# Antibody substitutions against a bacterial DUF2442 protein

The target, a bacterial DUF2442 domain-containing protein or one domain of it: MIRRIQKFEALPELQLFVRFDDGKAVVYDVLDDVRDIPSYAPLETVPGLFAQVQLDQSRTCVFWNEDIDLPSDVIYDFGREVSDSTTSIES

The starting antibody Fv, with heavy (HC) and light (LC) variable domains: VH: QVQLQESGPGLVKPSETLSVTCTVSGGSISNLLDVWGWIRQPPGKGLEWIGSIYIFGVPWYNPSLKSRVTISVDTSKNQFSLKLSSVTAADTAVYYCARNEDDEDSLYGSPGDYYFQHWGQGTLVTVSS VL: DIQMTQSPSTLSASVGDSVTITCRASQSILNYLAWYQQKPGKAPKLLIYKASTLESGVPSRFSGSGSGTEFTLTISSLQPDDFATYYCQQYFDFTLTFGQGTKLEIK

Backbone model:
């Protein structure tokens, strides 16, 4: 199943916000990948690198460089879903 | 025309917990990537950032205060709150809540836009015996 | 933490003057710098973000410049309404820091 990314942003403490075309939004903790994948260590150790996350043309992968990427289906399946149903309260 | 209003205790005794709530009105909170912050200013002094939070509950704090501070959000009440424990006279300040509004038209979020466009009027909290 | 140092601490000027306030960062912050104006008893008001971009509704006599470690706020043709305290703030990293402020006073 192809999960296309609509919107994304780097968050504090190596977290990534991602909203998909179907409206699902998640917060994905990249720290676990940094622990498990030695080639990902620059995300934590190189200042500014994590914030430079980019989206590929098919919108199915985010990447930081040619060595570090995350597929959209991994983010979709293992991210913590966050509520997109924000209640507006007017005075 | 989002409006922010702080409400706080006015006076807090030393060693107790300072609690301030920001109520958001006059607009829709529709973007999960808006950033909500707490900033304080001791009388006659400069501004100090305390911490920020996303509406989905991911906070981050000034390291100098992190051990004593908790910021939380209650989306059902359109509020976010600051708690600062173990206060001293040095915590006497005007407490401001503030917001950075994400650009909803961007396909990418507001990358690193942690400045503040909208501010409440502030509420003075005095720490005194 | 990234330290932000403003100079001068106090600046005296007359209506019609042009003034420059400097903000210096302890390390490169690229262009992730904001400027605020604060009048007595009021909350800060955002003037400039990304070092040089004017916030909507801010008069064009305000301008910002700089990148890296050195930044300036310039106010041309000072008006009476411009006498206030000005703060810079970096947002390059997640630990947000303000300069200590520059008070602009009428001469």
């Amino acid at each position: 199943m192809i999960r296309r990314i609509q919107k994304f942003e780097a968050l504090p403490e190596l977290q990534l916000f991602v909203r998909f075309d179907d409206g699902k939004a998640v917060v994905y903790d990249v720290l676990d990948d940094v622990r498990d994948i030695p080639s990902y260590a620059p995300l934590e150790t190189v200042p500014g690198l994590f914030a430079q996350v980019q989206l590929d043309q098919s919108r199915t992968c985010v990447f930081w460089n040619e060595d570090i990427d995350l597929p959209s289906d991994v983010i979709y399946d293992f991210g913590r879903e966050v509520s997109d149903s924000t209640t507006s309260i007017e005075s | 025309q989002v409006q922010l209003q702080e409400s706080g205790p006015g006076l807090v005794k030393p060693s107790e917990t300072l609690s301030v709530t920001c109520t958001v009105s006059g607009g829709s909170i529709s973007n999960l990537l808006d950033v909500w912050g707490w900033i304080r200013q001791p009388p006659g002094k400069g501004l100090e950032w305390i911490g920020s939070i996303y509406i989905f509950g991911v906070p981050w704090y000034n390291p100098s205060l992190k051990s004593r501070v908790t910021i939380s959000v209650d989306t059902s009440k359109n509020q976010f709150s600051l708690k600062l424990s173990s206060v001293t006279a040095a915590d006497t300040a005007v407490y401001y809540c503030a917001r950075n509004e994400d650009d909803e038209d961007s396909l990418y979020g507001s990358p690193g836009d942690y400045y503040f466009q909208h501010w409440g009027q502030g509420t003075l909290v005095t720490v005194s015996s | 933490d990234i330290q932000m140092t403003q100079s001068p601490s106090t600046l005296s000027a007359s209506v019609g003057d042009s003034v420059t306030i400097t903000c210096r960062a302890s390390q490169s912050i690229l262009n992730y710098l904001a400027w605020y104006q604060q009048k007595p008893g009021k909350a800060p008001k955002l003037l400039i973000y990304k070092a040089s971009t004017l916030e909507s509704g801010v008069p064009s006599r305000f301008s910002g410049s700089g990148s890296g470690t050195e930044f300036t706020l310039t106010i041309s043709s000072l008006q009476p309404d411009d006498f206030a305290t000005y703060y810079c703030q970096q947002y390059f990293d997640f630990t947000l820091t303000f300069g200590q402020g520059t008070k602009l006073e009428i001469k």

The site centres on a target strand running from Gln6 to Pro12, with Phe17 and Val27 on other strands and loops around the edge. At the start, CDR-H3 hydrogen-bonds to target Lys7 and Phe8, and HC Asp102 forms a salt bridge with Lys7. CDR-H1 and CDR-H2 cover target Leu11 and Phe17, while LC Phe94 rests against target Leu11 and Pro12.

Residues are numbered sequentially along each chain, without an antibody numbering scheme. Each candidate is built on the baseline, the best design so far, and compared with it. All structures and outcomes here are computed predictions rather than experimental measurements.

## CDR-H1 and CDR-H3

What happens when HC N31Q lengthens an amide side chain in CDR-H1?

Result: The modelled interface is essentially unchanged. Neither asparagine nor glutamine keeps a steady contact with the target, so the extra methylene seems to have nothing to act on. The baseline stays.

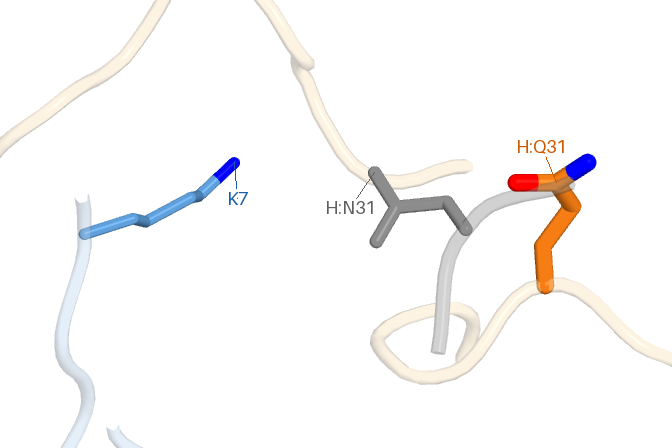
HC N31Q near target Lys7, with the old side chain in gray, the new one in orange and the target in blue. Each close-up shows one of several predicted models, with close polar atoms joined by dashes; the text goes by what most predictions agree on, which may be fewer bonds.

What does HC S110T do in CDR-H3?

Result: It makes no real difference to the modelled interface. HC Ser110 only grazes target Glu9. Threonine keeps the hydroxyl and adds a methyl group, but merely brushes target Phe8 and Glu9. It is not carried forward.

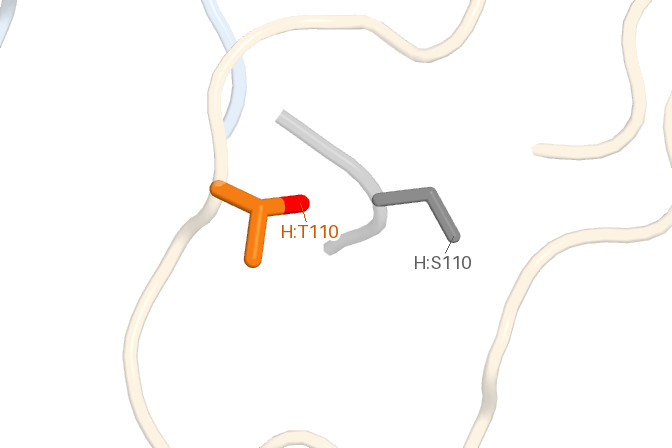
HC S110T, with the old binder overlaid on the new pose and no target residue near enough to show.

How does CDR-H1 respond to the aromatic pair HC G27F and L33Y?

Result: The modelled interface deteriorates sharply. In the baseline, HC Gly27 has no steady target contact, while HC Leu33 lies against target Lys7, Glu9 and Phe17. The candidate cannot be placed reliably on the target, so its contacts offer no explanation. Either substitution, or their combination, could be responsible, and both are dropped.

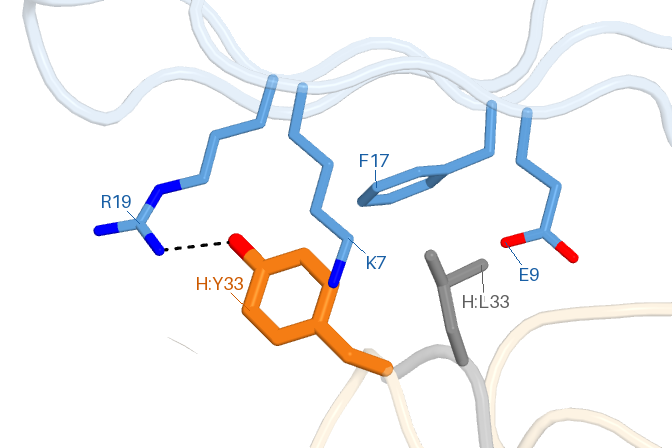
HC L33Y with target Lys7, Glu9, Phe17 and Arg19.

What if HC G27R puts a long, charged side chain in that loop?

Result: The modelled interface holds level. Where glycine makes no lasting contact, arginine just reaches Ile89 in the target's C-terminal tail and finds no charged partner. The position evidently has room for a side chain, but the baseline keeps glycine.

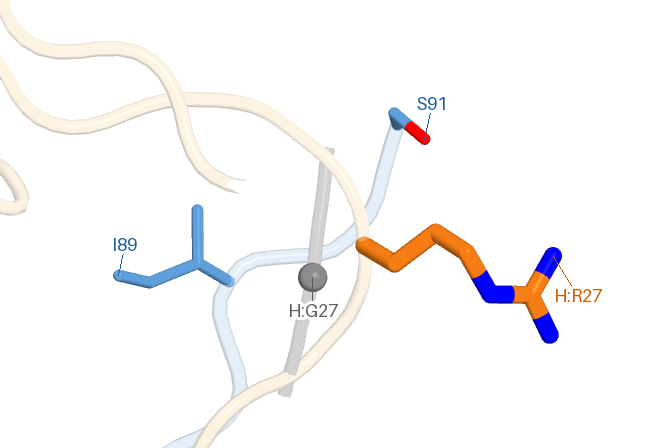
HC G27R with target Ile89 and Ser91.

And arginine one position earlier, as HC G26R?

Result: Little changes in the modelled interface. Neither residue engages the target, which suggests that the added charge is too remote to matter. The starting design remains the baseline.

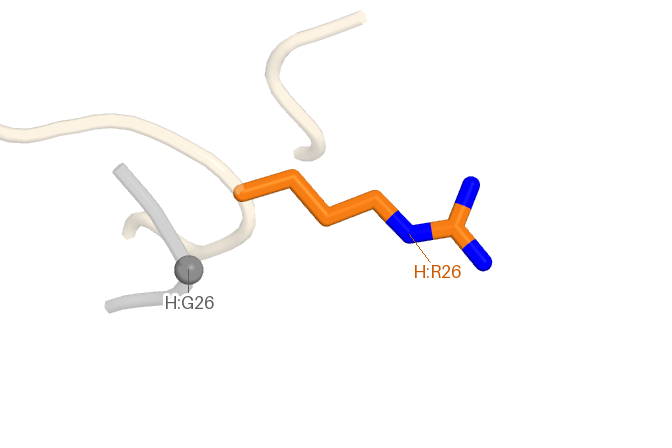
HC G26R, with no target residue close enough to draw.

## CDR-H2 and the CDR3 loops

What follows from HC P59T in CDR-H2?

Result: The modelled interface improves, and this candidate becomes the baseline. The contacts do not explain why: neither proline nor threonine touches the target steadily, and HC Leu33 even loses its packing against target Glu9. Removing proline's ring may let the loop settle differently around HC Phe56 and Trp60, but that is conjecture.

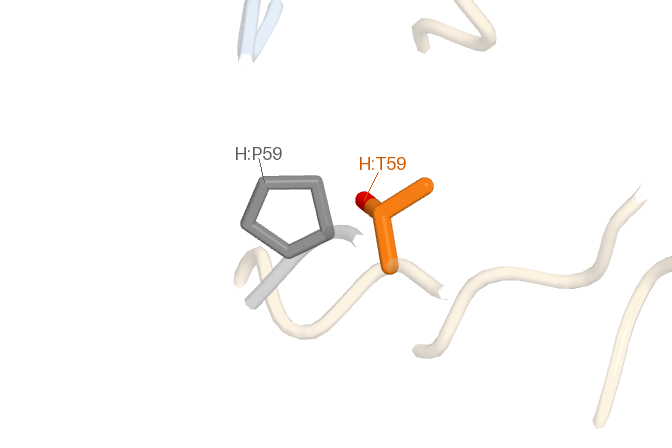
HC P59T, with no target residue within drawing range.

How does the design fare with HC Y61N, a small amide in place of a CDR-H2 ring?

Result: The modelled interface is about as good as before. Both side chains make only glancing contact with Ser91, the target's terminal residue. Elsewhere, HC Leu33 regains its packing on target Glu9, and the backbone of HC Ser110 hydrogen-bonds to that glutamate, with no net benefit. The baseline keeps HC Tyr61.

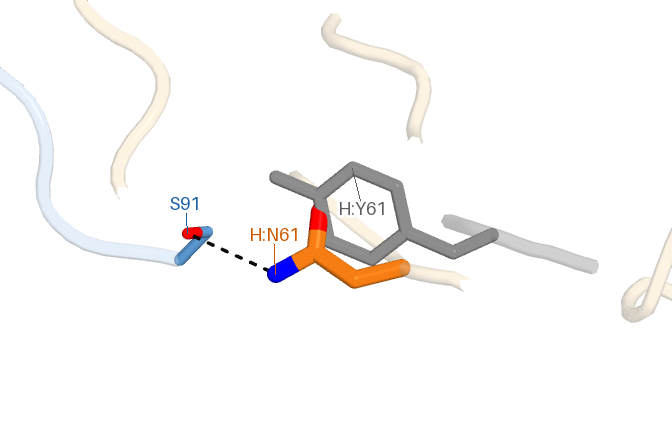
HC Y61N beside target Ser91.

What comes of replacing a tyrosine in each CDR3, with HC Y108V and LC Y91S?

Result: Together they improve the modelled interface, and both enter the baseline. HC Tyr108 lies against target Phe8 and Leu55, whereas the compact, nonpolar valine keeps only Phe8. LC position 91 has no steady target contact before or after.

The surroundings of target Glu9 also change. HC Tyr54 gains a hydrogen bond to it and HC Leu33 packs against it, although the backbone of HC Gly112 lets go and the like charge of HC Asp102 comes close. Smaller side chains may allow the loops to seat better, but neither substitution can be credited alone.

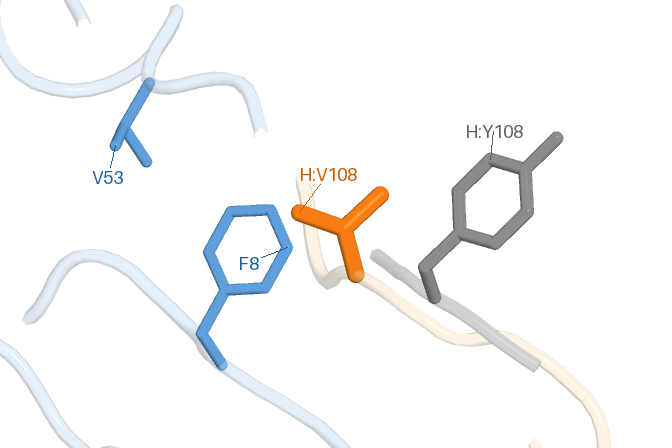
HC Y108V with target Phe8 and Val53, the old binder overlaid on the new pose.

## The face formed by target Glu9, Leu11 and Phe17

What is the effect of HC Y54N in CDR-H2?

Result: A large deterioration of the modelled interface follows, and the substitution is dropped. HC Tyr54 hydrogen-bonds to target Glu9 while packing against target Leu11. With asparagine, no dependable binding arrangement emerges, so there are no new contacts to compare. Plausibly, a short amide lacks the reach and nonpolar surface to serve both neighbours.

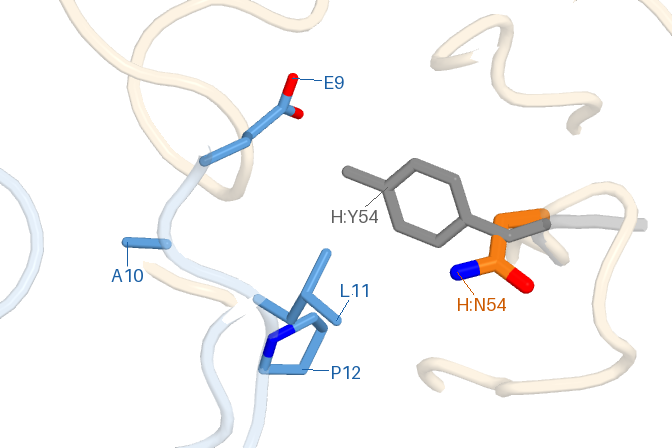
HC Y54N overlaid on the earlier design's pose, with target Glu9, Ala10, Leu11 and Pro12.

What does HC L33F, on its own, do in CDR-H1?

Result: The modelled interface neither gains nor loses appreciably. Phenylalanine keeps leucine's contacts with target Lys7, Glu9 and Phe17 and extends to Phe8 and Arg19. HC Asp102 is no longer close to target Glu9, but HC Leu32 loses its contact with target Ser83. A ring therefore fits here, although broader contact brings no predicted advantage, and leucine stays.

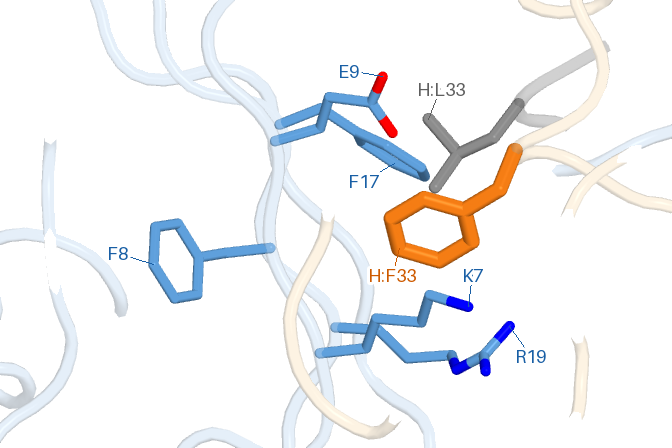
HC L33F among target Lys7, Phe8, Glu9, Phe17 and Arg19.

What about a longer amide in CDR-H2, with HC Y54Q?

Result: The modelled interface deteriorates greatly. Glutamine preserves the hydrogen bond to target Glu9 but gives up tyrosine's packing on target Leu11. HC Tyr114 also loses its hydrogen bond to the backbone of target Ala10. New packing by HC Leu107 on target Gln6, and by HC Pro111 and LC Phe94 on Ala10, does not compensate. The likely lesson is that position 54 needs the ring's nonpolar surface, and that a hydrogen bond alone is insufficient. Tyrosine stays.

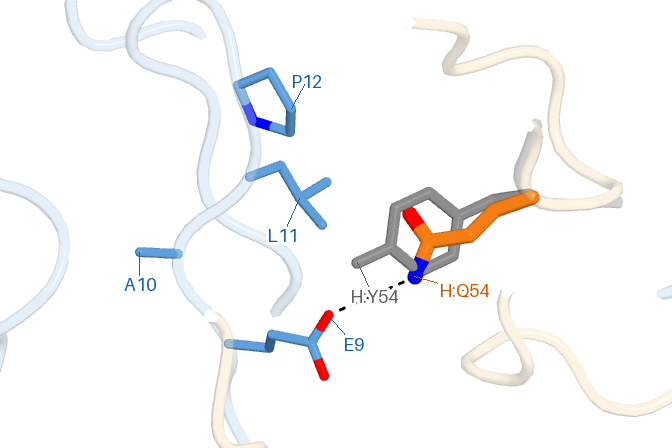
HC Y54Q with target Glu9, Ala10, Leu11 and Pro12.

How do HC L33T and Y61F behave together?

Result: The pair leaves the modelled interface roughly where it is. Threonine, smaller but bearing a methyl group, still packs on target Lys7 and Phe17, though no longer on Glu9. Phenylalanine rests against target Ser91 as HC Tyr61 does in this baseline. HC Leu107 gains contact with target Gln6, while HC Lys66 loses its salt bridge to target Glu13. Neither substitution is kept.

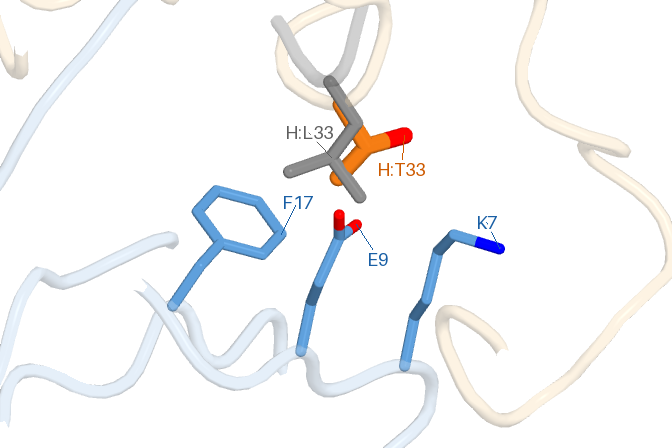
HC L33T with target Lys7, Glu9 and Phe17.

Where does removing that CDR-H1 side chain, with HC L33G, lead?

Result: Here the modelled interface deteriorates severely. Glycine keeps none of leucine's contacts with target Lys7, Glu9 and Phe17, and it may also loosen the loop. The salt bridge from HC Lys66 to target Glu13 disappears too, but the preceding candidate loses it without evident cost. The missing packing is thus the likelier cause, and leucine remains.

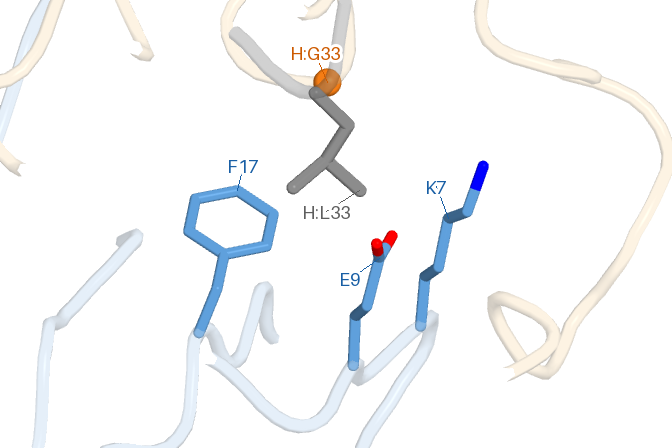
HC L33G facing target Lys7, Glu9 and Phe17.

## Around target Glu9 and the Pro47–Gly48 loop

What happens when HC P111G replaces a rigid CDR-H3 residue with a flexible one?

Result: The modelled interface improves, giving a new baseline. Proline packs on Ala51 in a target helix but has no backbone NH to donate. Glycine gives up that contact and hydrogen-bonds through its backbone to target Glu9, as HC Ser110 now does too. HC Tyr54 gains packing on Glu9, and LC Phe94 on target Ala10, while HC Tyr114 loses its hydrogen bonds to both. The freed NH and added flexibility probably help the loop fit around the acidic residue.

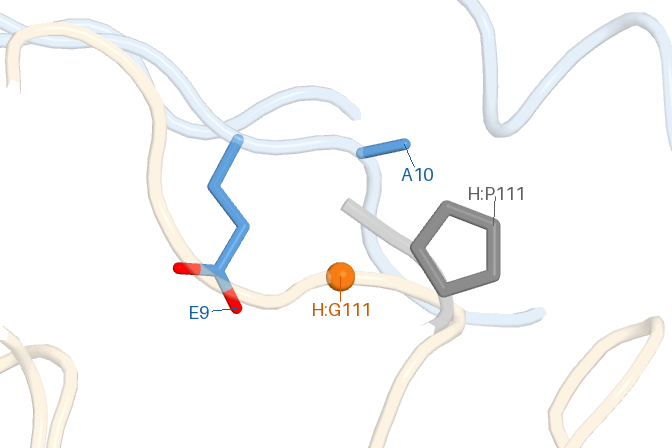
HC P111G with target Glu9 and Ala10, the old binder overlaid on the new pose.

How does LC F92L affect the contact made by CDR-L3?

Result: The modelled interface deteriorates, so phenylalanine is retained. Its ring lies against target Pro47 and Gly48, which leucine only skims. LC Asp93 gains a hydrogen bond to the backbone of Gly48, but HC Tyr54 loses its packing on target Glu9. A broad, flat ring seems to suit this proline–glycine surface better than a branched chain does.

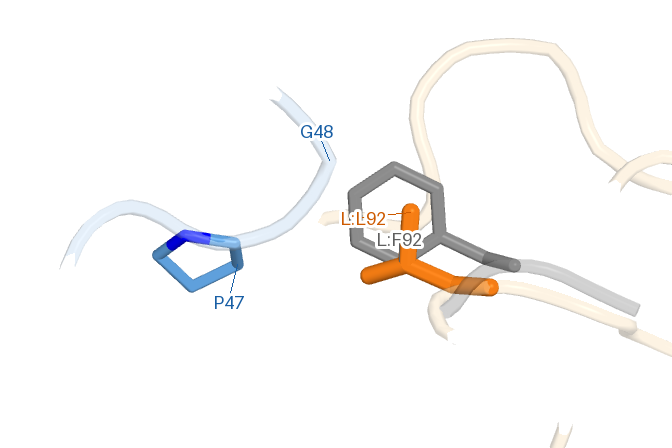
LC F92L against target Pro47 and Gly48.

What does HC Y54N do now that the baseline carries HC Gly111?

Result: The modelled interface again deteriorates by a wide margin. Tyrosine here hydrogen-bonds to target Glu9 and packs against both Glu9 and Leu11. Asparagine holds no steady target contact, and the antibody shifts on the target. The ring appears to help set the binding position in this background too, so the baseline stands.

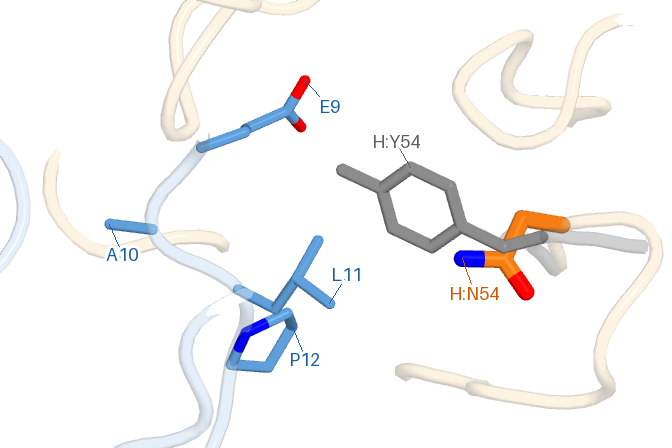
HC Y54N with target Glu9, Ala10, Leu11 and Pro12.

## The interface as a whole

The best design carries HC P59T, Y108V and P111G with LC Y91S. Its modelled interface is much improved over the start and is predicted with confidence.

Its sequence: VH: QVQLQESGPGLVKPSETLSVTCTVSGGSISNLLDVWGWIRQPPGKGLEWIGSIYIFGVTWYNPSLKSRVTISVDTSKNQFSLKLSSVTAADTAVYYCARNEDDEDSLVGSGGDYYFQHWGQGTLVTVSS VL: DIQMTQSPSTLSASVGDSVTITCRASQSILNYLAWYQQKPGKAPKLLIYKASTLESGVPSRFSGSGSGTEFTLTISSLQPDDFATYYCQQSFDFTLTFGQGTKLEIK

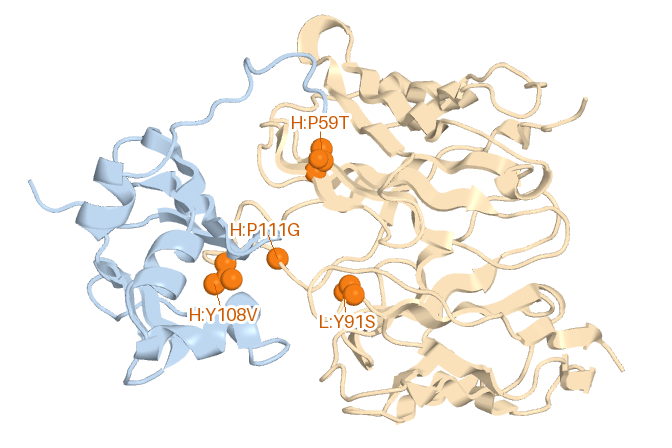
The final complex, with the target in pale blue, the binder in pale orange and the side chains that differ from the start as orange spheres.

What does this target want from a binder?

The predictions favor backbone hydrogen bonding along target Lys7 to Glu9, flanked by nonpolar packing. CDR-H3 supplies those bonds and does better with glycine than proline at HC 111. HC Asp102 pairs with Lys7, although it also lies near the like-charged Glu9. Valine at HC 108 and serine at LC 91 are favored as a pair, and threonine at HC 59 helps for unclear reasons.

For the packing, the predictions favor tyrosine at HC 54, bridging target Glu9 and Leu11, and phenylalanine at LC 92, covering target Pro47 and Gly48. HC 33 needs a side chain that reaches target Lys7 and Phe17. Leucine and phenylalanine both serve, as does threonine when tested alongside HC Y61F. HC Leu32, Phe56, Trp60 and Leu107 and LC Phe94 add further nonpolar contact, though none is varied here.

The substitutions tried singly at HC 26, 27, 31, 61 and 110 offer no predicted gain. The predictions argue against amides at HC 54, glycine at HC 33, leucine at LC 92 and the combination of HC G27F with L33Y.